Student: The target is a DUF4224 domain-containing protein from Betaproteobacteria, possibly just one domain of it: MFLTPDEIAKLTGRKVRRLQVEQLRTMGIPFYVNAVGRPVVVRSILESKKEPAQPRERWQPKVLRTA

The starting antibody Fv, numbered sequentially along each chain, is: VH: QVQLVQSGSELKKPGASVKVSCKASGYTLTHYAIHWVRQAPGQGLEWMGWIFDYESETTYADDFKGRFVFSLDTSVSTAYLQISSLKAEDTAVYYCARYTFNDPKKNYWGQGTLVTVSS VL: DIVMTQSPLSLPVTPGEPASISCKSSQSLLNDFLKINLLAWYLQKPGQSPQLLIYWANNRASGVPDRFSGSGSGTDFTLKISRVEAEDVGVYYCKQNYRTIAFGQGTKLEIK

Here is the predicted structure of the unmutated complex.
Amino acid sequence: MFLTPDEIAKLTGRKVRRLQVEQLRTMGIPFYVNAVGRPVVVRSILESKKEPAQPRERWQPKVLRTA
Amino acid sequence: QVQLVQSGSELKKPGASVKVSCKASGYTLTHYAIHWVRQAPGQGLEWMGWIFDYESETTYADDFKGRFVFSLDTSVSTAYLQISSLKAEDTAVYYCARYTFNDPKKNYWGQGTLVTVSS
Amino acid sequence: DIVMTQSPLSLPVTPGEPASISCKSSQSLLNDFLKINLLAWYLQKPGQSPQLLIYWANNRASGVPDRFSGSGSGTDFTLKISRVEAEDVGVYYCKQNYRTIAFGQGTKLEIK
């Protein structure tokens, strides 16, 4: 289950998705980036007290992967 | 075992350039941001910014916008800090570091690279 | 910009005695959504890289002895060492990652 767009805005304090990504990286929160550049955060990662329960993020930029 | 291993110390003259490397092992470099931190002799830690290798995403702290450039070479799992037009006040130890939100066991620092700028 | 202010900057301690370090931020570090403070404490021992001691203001990192504890919320944070040992010598830094990243000036702990 993923955070809603409103929850990501509250979590980051940002409304612009590029700034949301920047803030998630500053906070060290693992996230996925979909094809249109929107951050996606798995809810259980924020509820864990020890180790993230998420699979490791797979960063796969569509264009750069063919190079 | 996750490791960040940095290149050796550098002695440079003012006006020169330096490129410090930070080789990552034990994880995929592109999954986490690499942070750079400066420590001048006898001084505290200064956060310089981070780099994340997707679309060349970087963030620089205000004092480090300009002569300081972060880059990645994912083919050799290595992050770089390049400093151009070196000044005496750039003399410092430069650290690379990685951390995660809720697992501090994954909060790793390189051993540091001393850059000395002297006439 | 969030300014982090530590006190004292120099802390001579007798072995076996407690020590306390203050860190104050110019803005609240409490994330309202997570209900956690984005504040960490690091120790840099002589000649070493910084090592994480405390994350989220009051959680000890793995392998950190229980004589270290963190407390505080919002803008006022404290690191306590219940009984200082010789291996605790070094410089202690607080760090925020609430908005960008900033370190405090550091507190040098010495055995007197």

Where is the site?

Tutor: It is mostly helical, including the target's Glu7 to Thr12, Glu22 to Met27, and Leu46. I mark antibody residues heavy or light; all others are the target's. Every structure and outcome here is computed, not measured.

Student: What happens with heavy glutamate 57 to threonine, tyrosine 99 to leucine and aspartate 103 to glycine, plus light leucine 34 to tyrosine?

Tutor: This mutant is predicted to destabilize the complex. Originally, heavy Glu57 forms a salt bridge with Arg25, and light Leu34 rests against Leu11 and Leu46. Losing the charge or crowding those leucines could hurt, but the mutant's placement is too uncertain to tell.

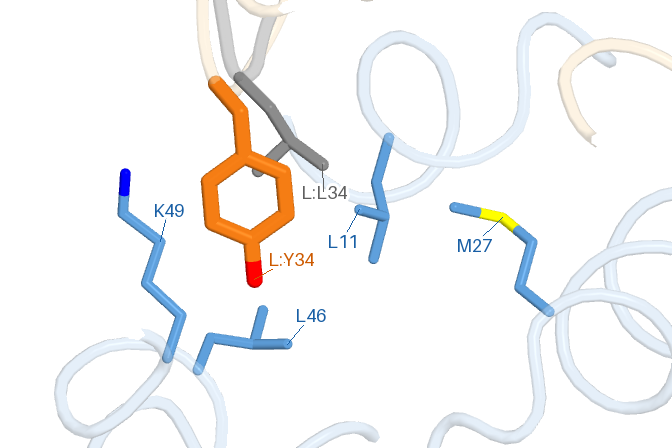
Light leucine 34 to tyrosine near Leu11 and Leu46, with the old side chain gray, the new orange and target residues blue. Only one of the repeated predictions is pictured each time, with dashes for its possible hydrogen bonds; only those that persist from model to model count as bonds in the text.

Student: And heavy glutamate 57 to asparagine with light phenylalanine 33 to isoleucine?

Tutor: The pair is predicted to destabilize the complex, leaving no reliable pose. Asparagine lacks the charge that pairs with Arg25, and isoleucine may be too small to cover Leu3, Glu7, Lys10 and Leu11 as light Phe33 does.

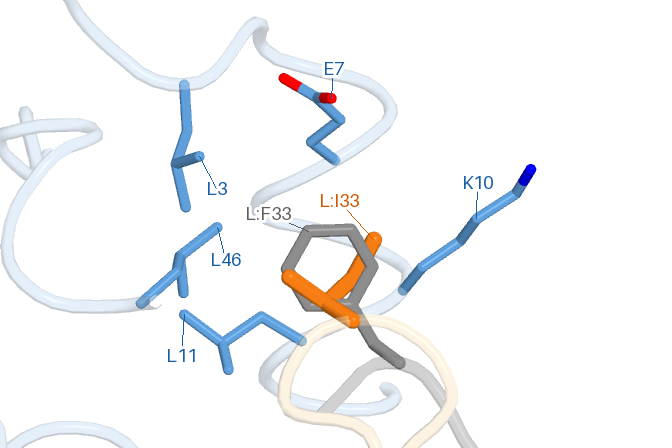
Light phenylalanine 33 to isoleucine beside Leu3, Glu7, Lys10 and Leu11.

Student: What about heavy tyrosine 99 to glutamine, with light leucine 34 to aspartate, tyrosine 55 to histidine and tyrosine 98 to lysine?

Tutor: They are predicted to destabilize the complex greatly. The new contacts are uncertain, but a charged aspartate plausibly suits Leu11 and Leu46 poorly, since burying a charge strips away its water.

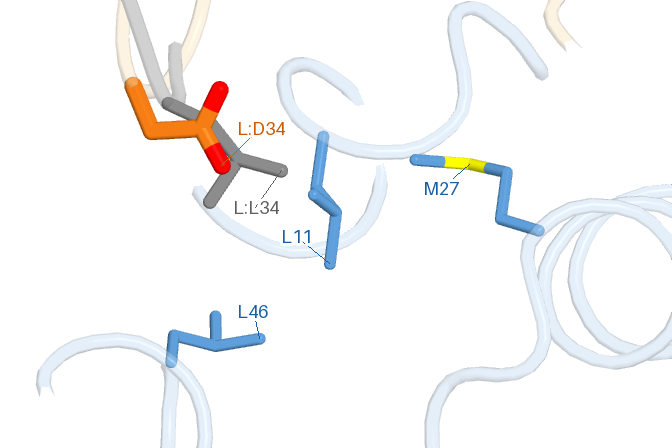
Light leucine 34 to aspartate, overlaid on the baseline pose near Leu11 and Leu46.

Student: How about heavy phenylalanine 52 to tyrosine and asparagine 102 to leucine, with light leucine 38 to serine and tyrosine 98 to serine?

Tutor: These are predicted to stabilize the complex, and they become the baseline. Heavy Tyr52 adds a hydrogen bond to Arg25. Heavy Leu102 trades a bond to Ile45's backbone for hydrophobic contact with Ile29 and Leu46. Light Ser38 gives up Met27, while light Ser98 retains the backbone bond to Gln23. The pose shifts, bringing heavy His35 and Trp50 onto Thr26, so no single mutation earns the credit.

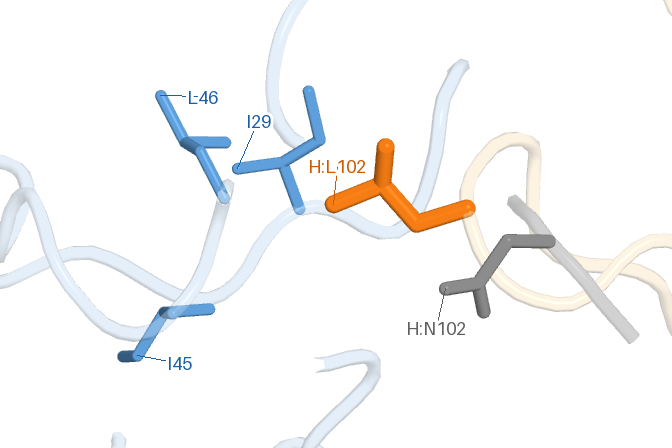
Heavy asparagine 102 to leucine near Ile29, Ile45 and Leu46, overlaid on the new pose.

Student: Next, heavy tyrosine 52 to phenylalanine, glutamate 57 to phenylalanine and aspartate 103 to asparagine, with light asparagine 97 to arginine?

Tutor: That set is predicted to destabilize the complex sharply. Arg25 loses its hydrogen bond and salt bridge, with heavy Phe57 lying against Val21 instead. Light Arg97 bonds to Gln23 and Thr26, but heavy His35's contact and heavy Trp50's bond with Thr26 disappear. The new contacts apparently cannot compensate.

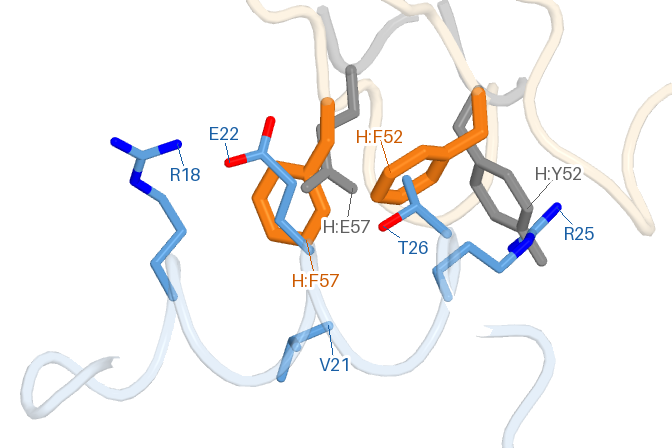
Heavy tyrosine 52 and glutamate 57, each to phenylalanine, near Val21, Arg25 and Thr26.

Student: And heavy threonine 59 to leucine with light aspartate 32 to glutamate?

Tutor: Together they are predicted to stabilize the complex and are carried forward. Heavy Leu59 stays against Glu22 without threonine's hydrogen bond, and light Glu32 still touches Lys10. The pose moves, and heavy Lys106 loses a salt bridge with Glu51. These contacts don't explain the gain.

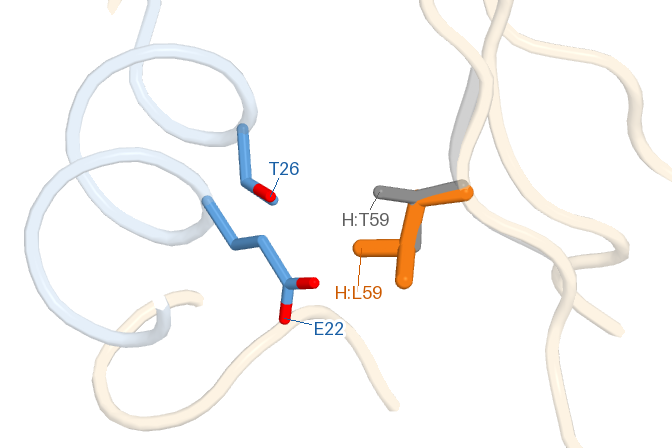
Heavy threonine 59 to leucine near Glu22 and Thr26.

Student: What of heavy tyrosine 52 to alanine with light glutamate 32 to glutamine?

Tutor: Predicted stability is about unchanged, so the baseline stays. Heavy Ala52 touches Arg25 without a hydrogen bond, light Gln32 still meets Lys10, and heavy Tyr99 gains Met27. Neither that bond nor light Glu32's charge seems essential.

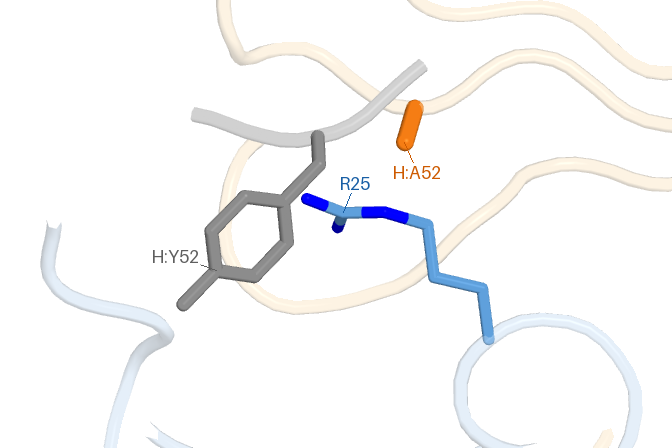
Heavy tyrosine 52 to alanine beside Arg25.

Student: Light serine 98 to alanine and arginine 99 to proline?

Tutor: They are predicted neither to stabilize nor to destabilize the complex appreciably, and aren't kept. Proline lies against Arg14 and Gln23, removing a positive charge near Arg14, but light Ala98 loses the backbone bond to Gln23. The effects may cancel.

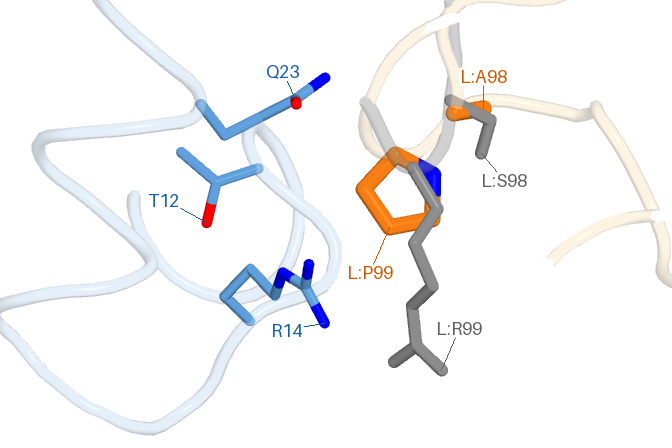
Light arginine 99 to proline and serine 98 to alanine near Arg14 and Gln23.

Student: How do heavy tyrosine 52 to asparagine and leucine 59 to phenylalanine fare?

Tutor: They are predicted to destabilize the complex. Heavy Asn52 leaves Arg25 for Thr66's backbone. Heavy Phe59 still meets Glu22, but heavy Trp50 no longer does in the shifted pose. Since alanine is tolerated at heavy 52, the lost ring alone is an unlikely cause.

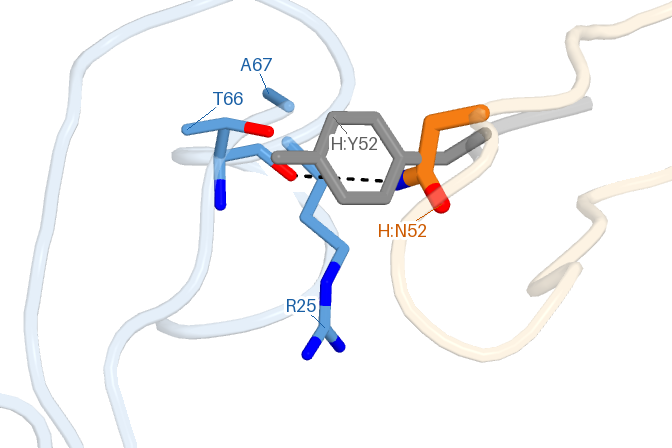
Heavy tyrosine 52 to asparagine near Arg25 and Thr66.

Student: And heavy threonine 100 to leucine with light asparagine 97 to threonine?

Tutor: This pair is predicted to stabilize the complex and joins the baseline. Heavy Leu100 settles against Gly28, which threonine only grazes; glycine's exposed backbone may welcome a larger neighbor. Light Thr97 keeps the backbone bond to Gln23 but releases Met27, which heavy Tyr99 picks up as the pose adjusts.

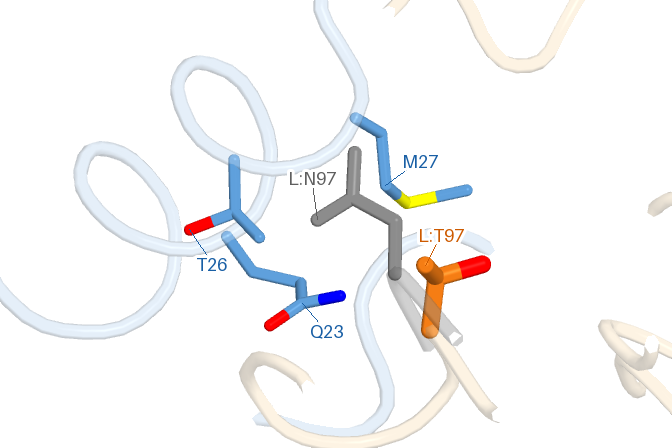
Light asparagine 97 to threonine near Gln23, Thr26 and Met27.

Student: What about heavy histidine 31 to threonine with light threonine 100 to glycine?

Tutor: The prediction hardly moves, and the baseline stands. Heavy 31 makes no lasting contact either way. Light 100 bonds to Gln23 through its backbone, which glycine can also supply.

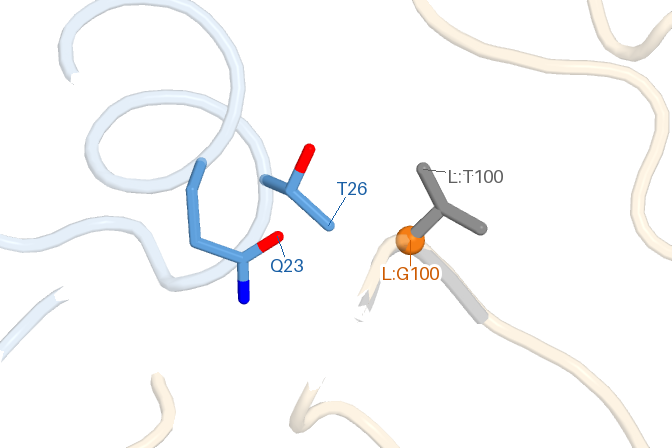
Light threonine 100 to glycine near Gln23 and Thr26.

Student: Now light glutamate 32 to lysine, phenylalanine 33 to asparagine, leucine 34 to valine and serine 98 to glycine?

Tutor: These are predicted to destabilize the complex severely, and no dependable pose emerges. Asparagine and valine offer less hydrophobic surface to the patch around Leu11, while the new lysine may repel Lys10.

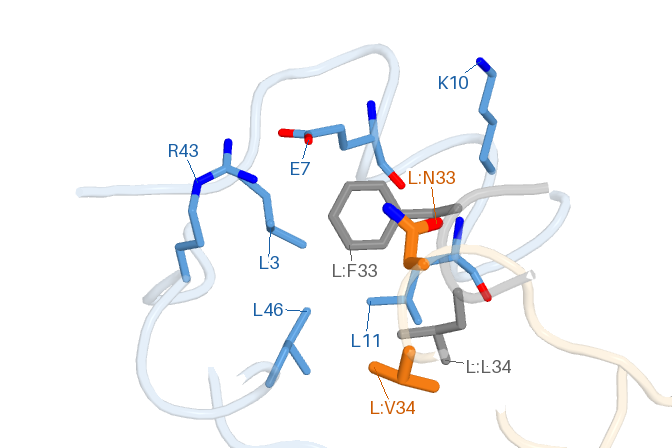
Light phenylalanine 33 to asparagine and leucine 34 to valine near Leu3, Leu11 and Leu46.

Student: And heavy histidine 31 to lysine, tyrosine 52 to phenylalanine and leucine 102 to asparagine, with light arginine 99 to glycine?

Tutor: The combination is predicted to destabilize the complex. Heavy Asn102 leaves Ile29 for Lys50's backbone, heavy Phe52 cannot hydrogen-bond to Arg25, and heavy Leu100 loses Gly28. Light Gly99 bonds to Gln23 in place of light Thr100. Heavy Phe101 moves onto Ile29 and Leu46, seemingly without making up the difference.

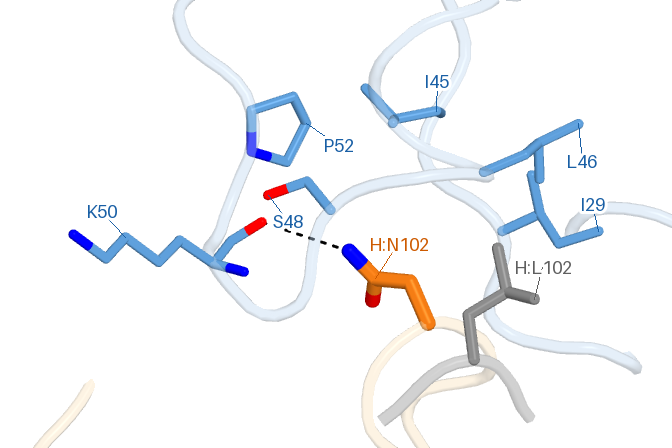
Heavy leucine 102 to asparagine near Ile29 and Lys50.

Student: Heavy tyrosine 99 to lysine with light phenylalanine 33 to tryptophan?

Tutor: This mutant is predicted to destabilize the complex. Tryptophan keeps phenylalanine's partners, adding Glu47 and a hydrogen bond to Glu7. However, heavy Lys99 loses Met27, as does heavy Phe101, backbone bond included. Disruption around Met27 may outweigh the larger ring's gains.

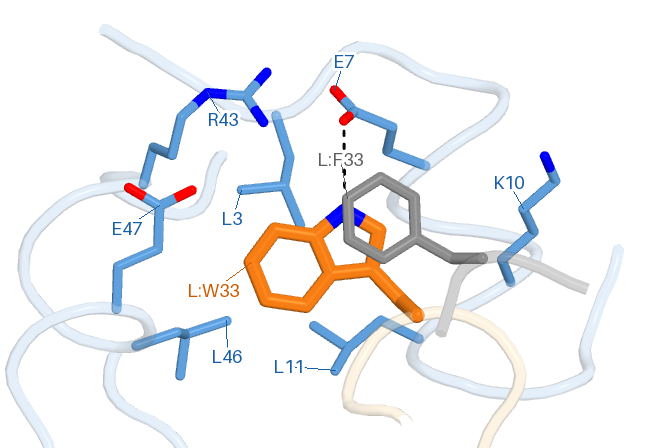
Light phenylalanine 33 to tryptophan near Glu7, Leu11 and Glu47.

Student: What about heavy histidine 35 to asparagine with light asparagine 31 to leucine?

Tutor: They are predicted to destabilize the complex markedly. The shorter heavy Asn35 loses Thr26. Light Leu31 only brushes Leu11 and Met27, and its side chain cannot reproduce asparagine's hydrogen bond to Leu11's backbone. Heavy Tyr99 also loses Met27, and light Glu32 loses Lys10. Either mutation could be responsible.

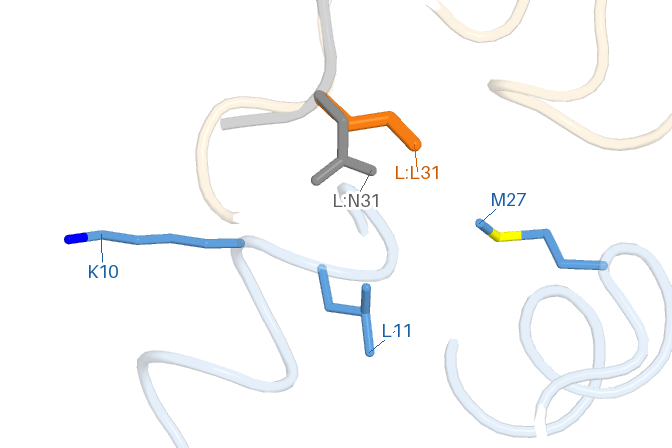
Light asparagine 31 to leucine near Lys10, Leu11 and Met27.

Student: Which design comes out best?

Tutor: The baseline with heavy Tyr52, Leu59, Leu100 and Leu102, and light Glu32, Ser38, Thr97 and Ser98. It is predicted to stabilize the complex greatly relative to the start, with a confidently modelled interface: VH: QVQLVQSGSELKKPGASVKVSCKASGYTLTHYAIHWVRQAPGQGLEWMGWIYDYESETLYADDFKGRFVFSLDTSVSTAYLQISSLKAEDTAVYYCARYLFLDPKKNYWGQGTLVTVSS VL: DIVMTQSPLSLPVTPGEPASISCKSSQSLLNEFLKINSLAWYLQKPGQSPQLLIYWANNRASGVPDRFSGSGSGTDFTLKISRVEAEDVGVYYCKQTSRTIAFGQGTKLEIK

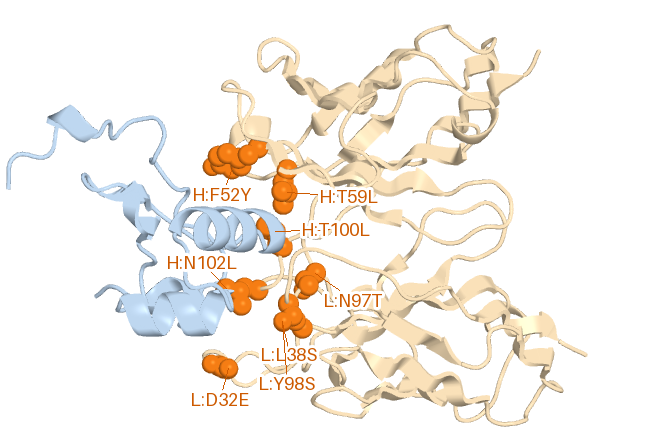
The final complex, with the target pale blue, the antibody pale orange and mutated side chains as orange spheres.

Student: So what does this target want?

Tutor: The predictions favor hydrophobic cover around Leu11 from light Phe33 and Leu34, with light Asn31 bonding to its backbone. They favor a negative charge facing Arg25 from heavy Glu57, and rings against Thr26 from heavy His35 and Trp50. Heavy Tyr99, Leu100, Phe101 and Leu102 supply aromatic and aliphatic surface along Met27 to Ile29. Gln23 takes backbone bonds from light 97, 98 and 100, where small side chains suffice.

The predictions disfavor removing heavy Glu57's charge, shrinking or charging the hydrophobic pair at light 33 and 34, and replacing heavy Tyr99, heavy His35 or light Asn31. Because the mutations come in groups, each of these preferences remains an inference.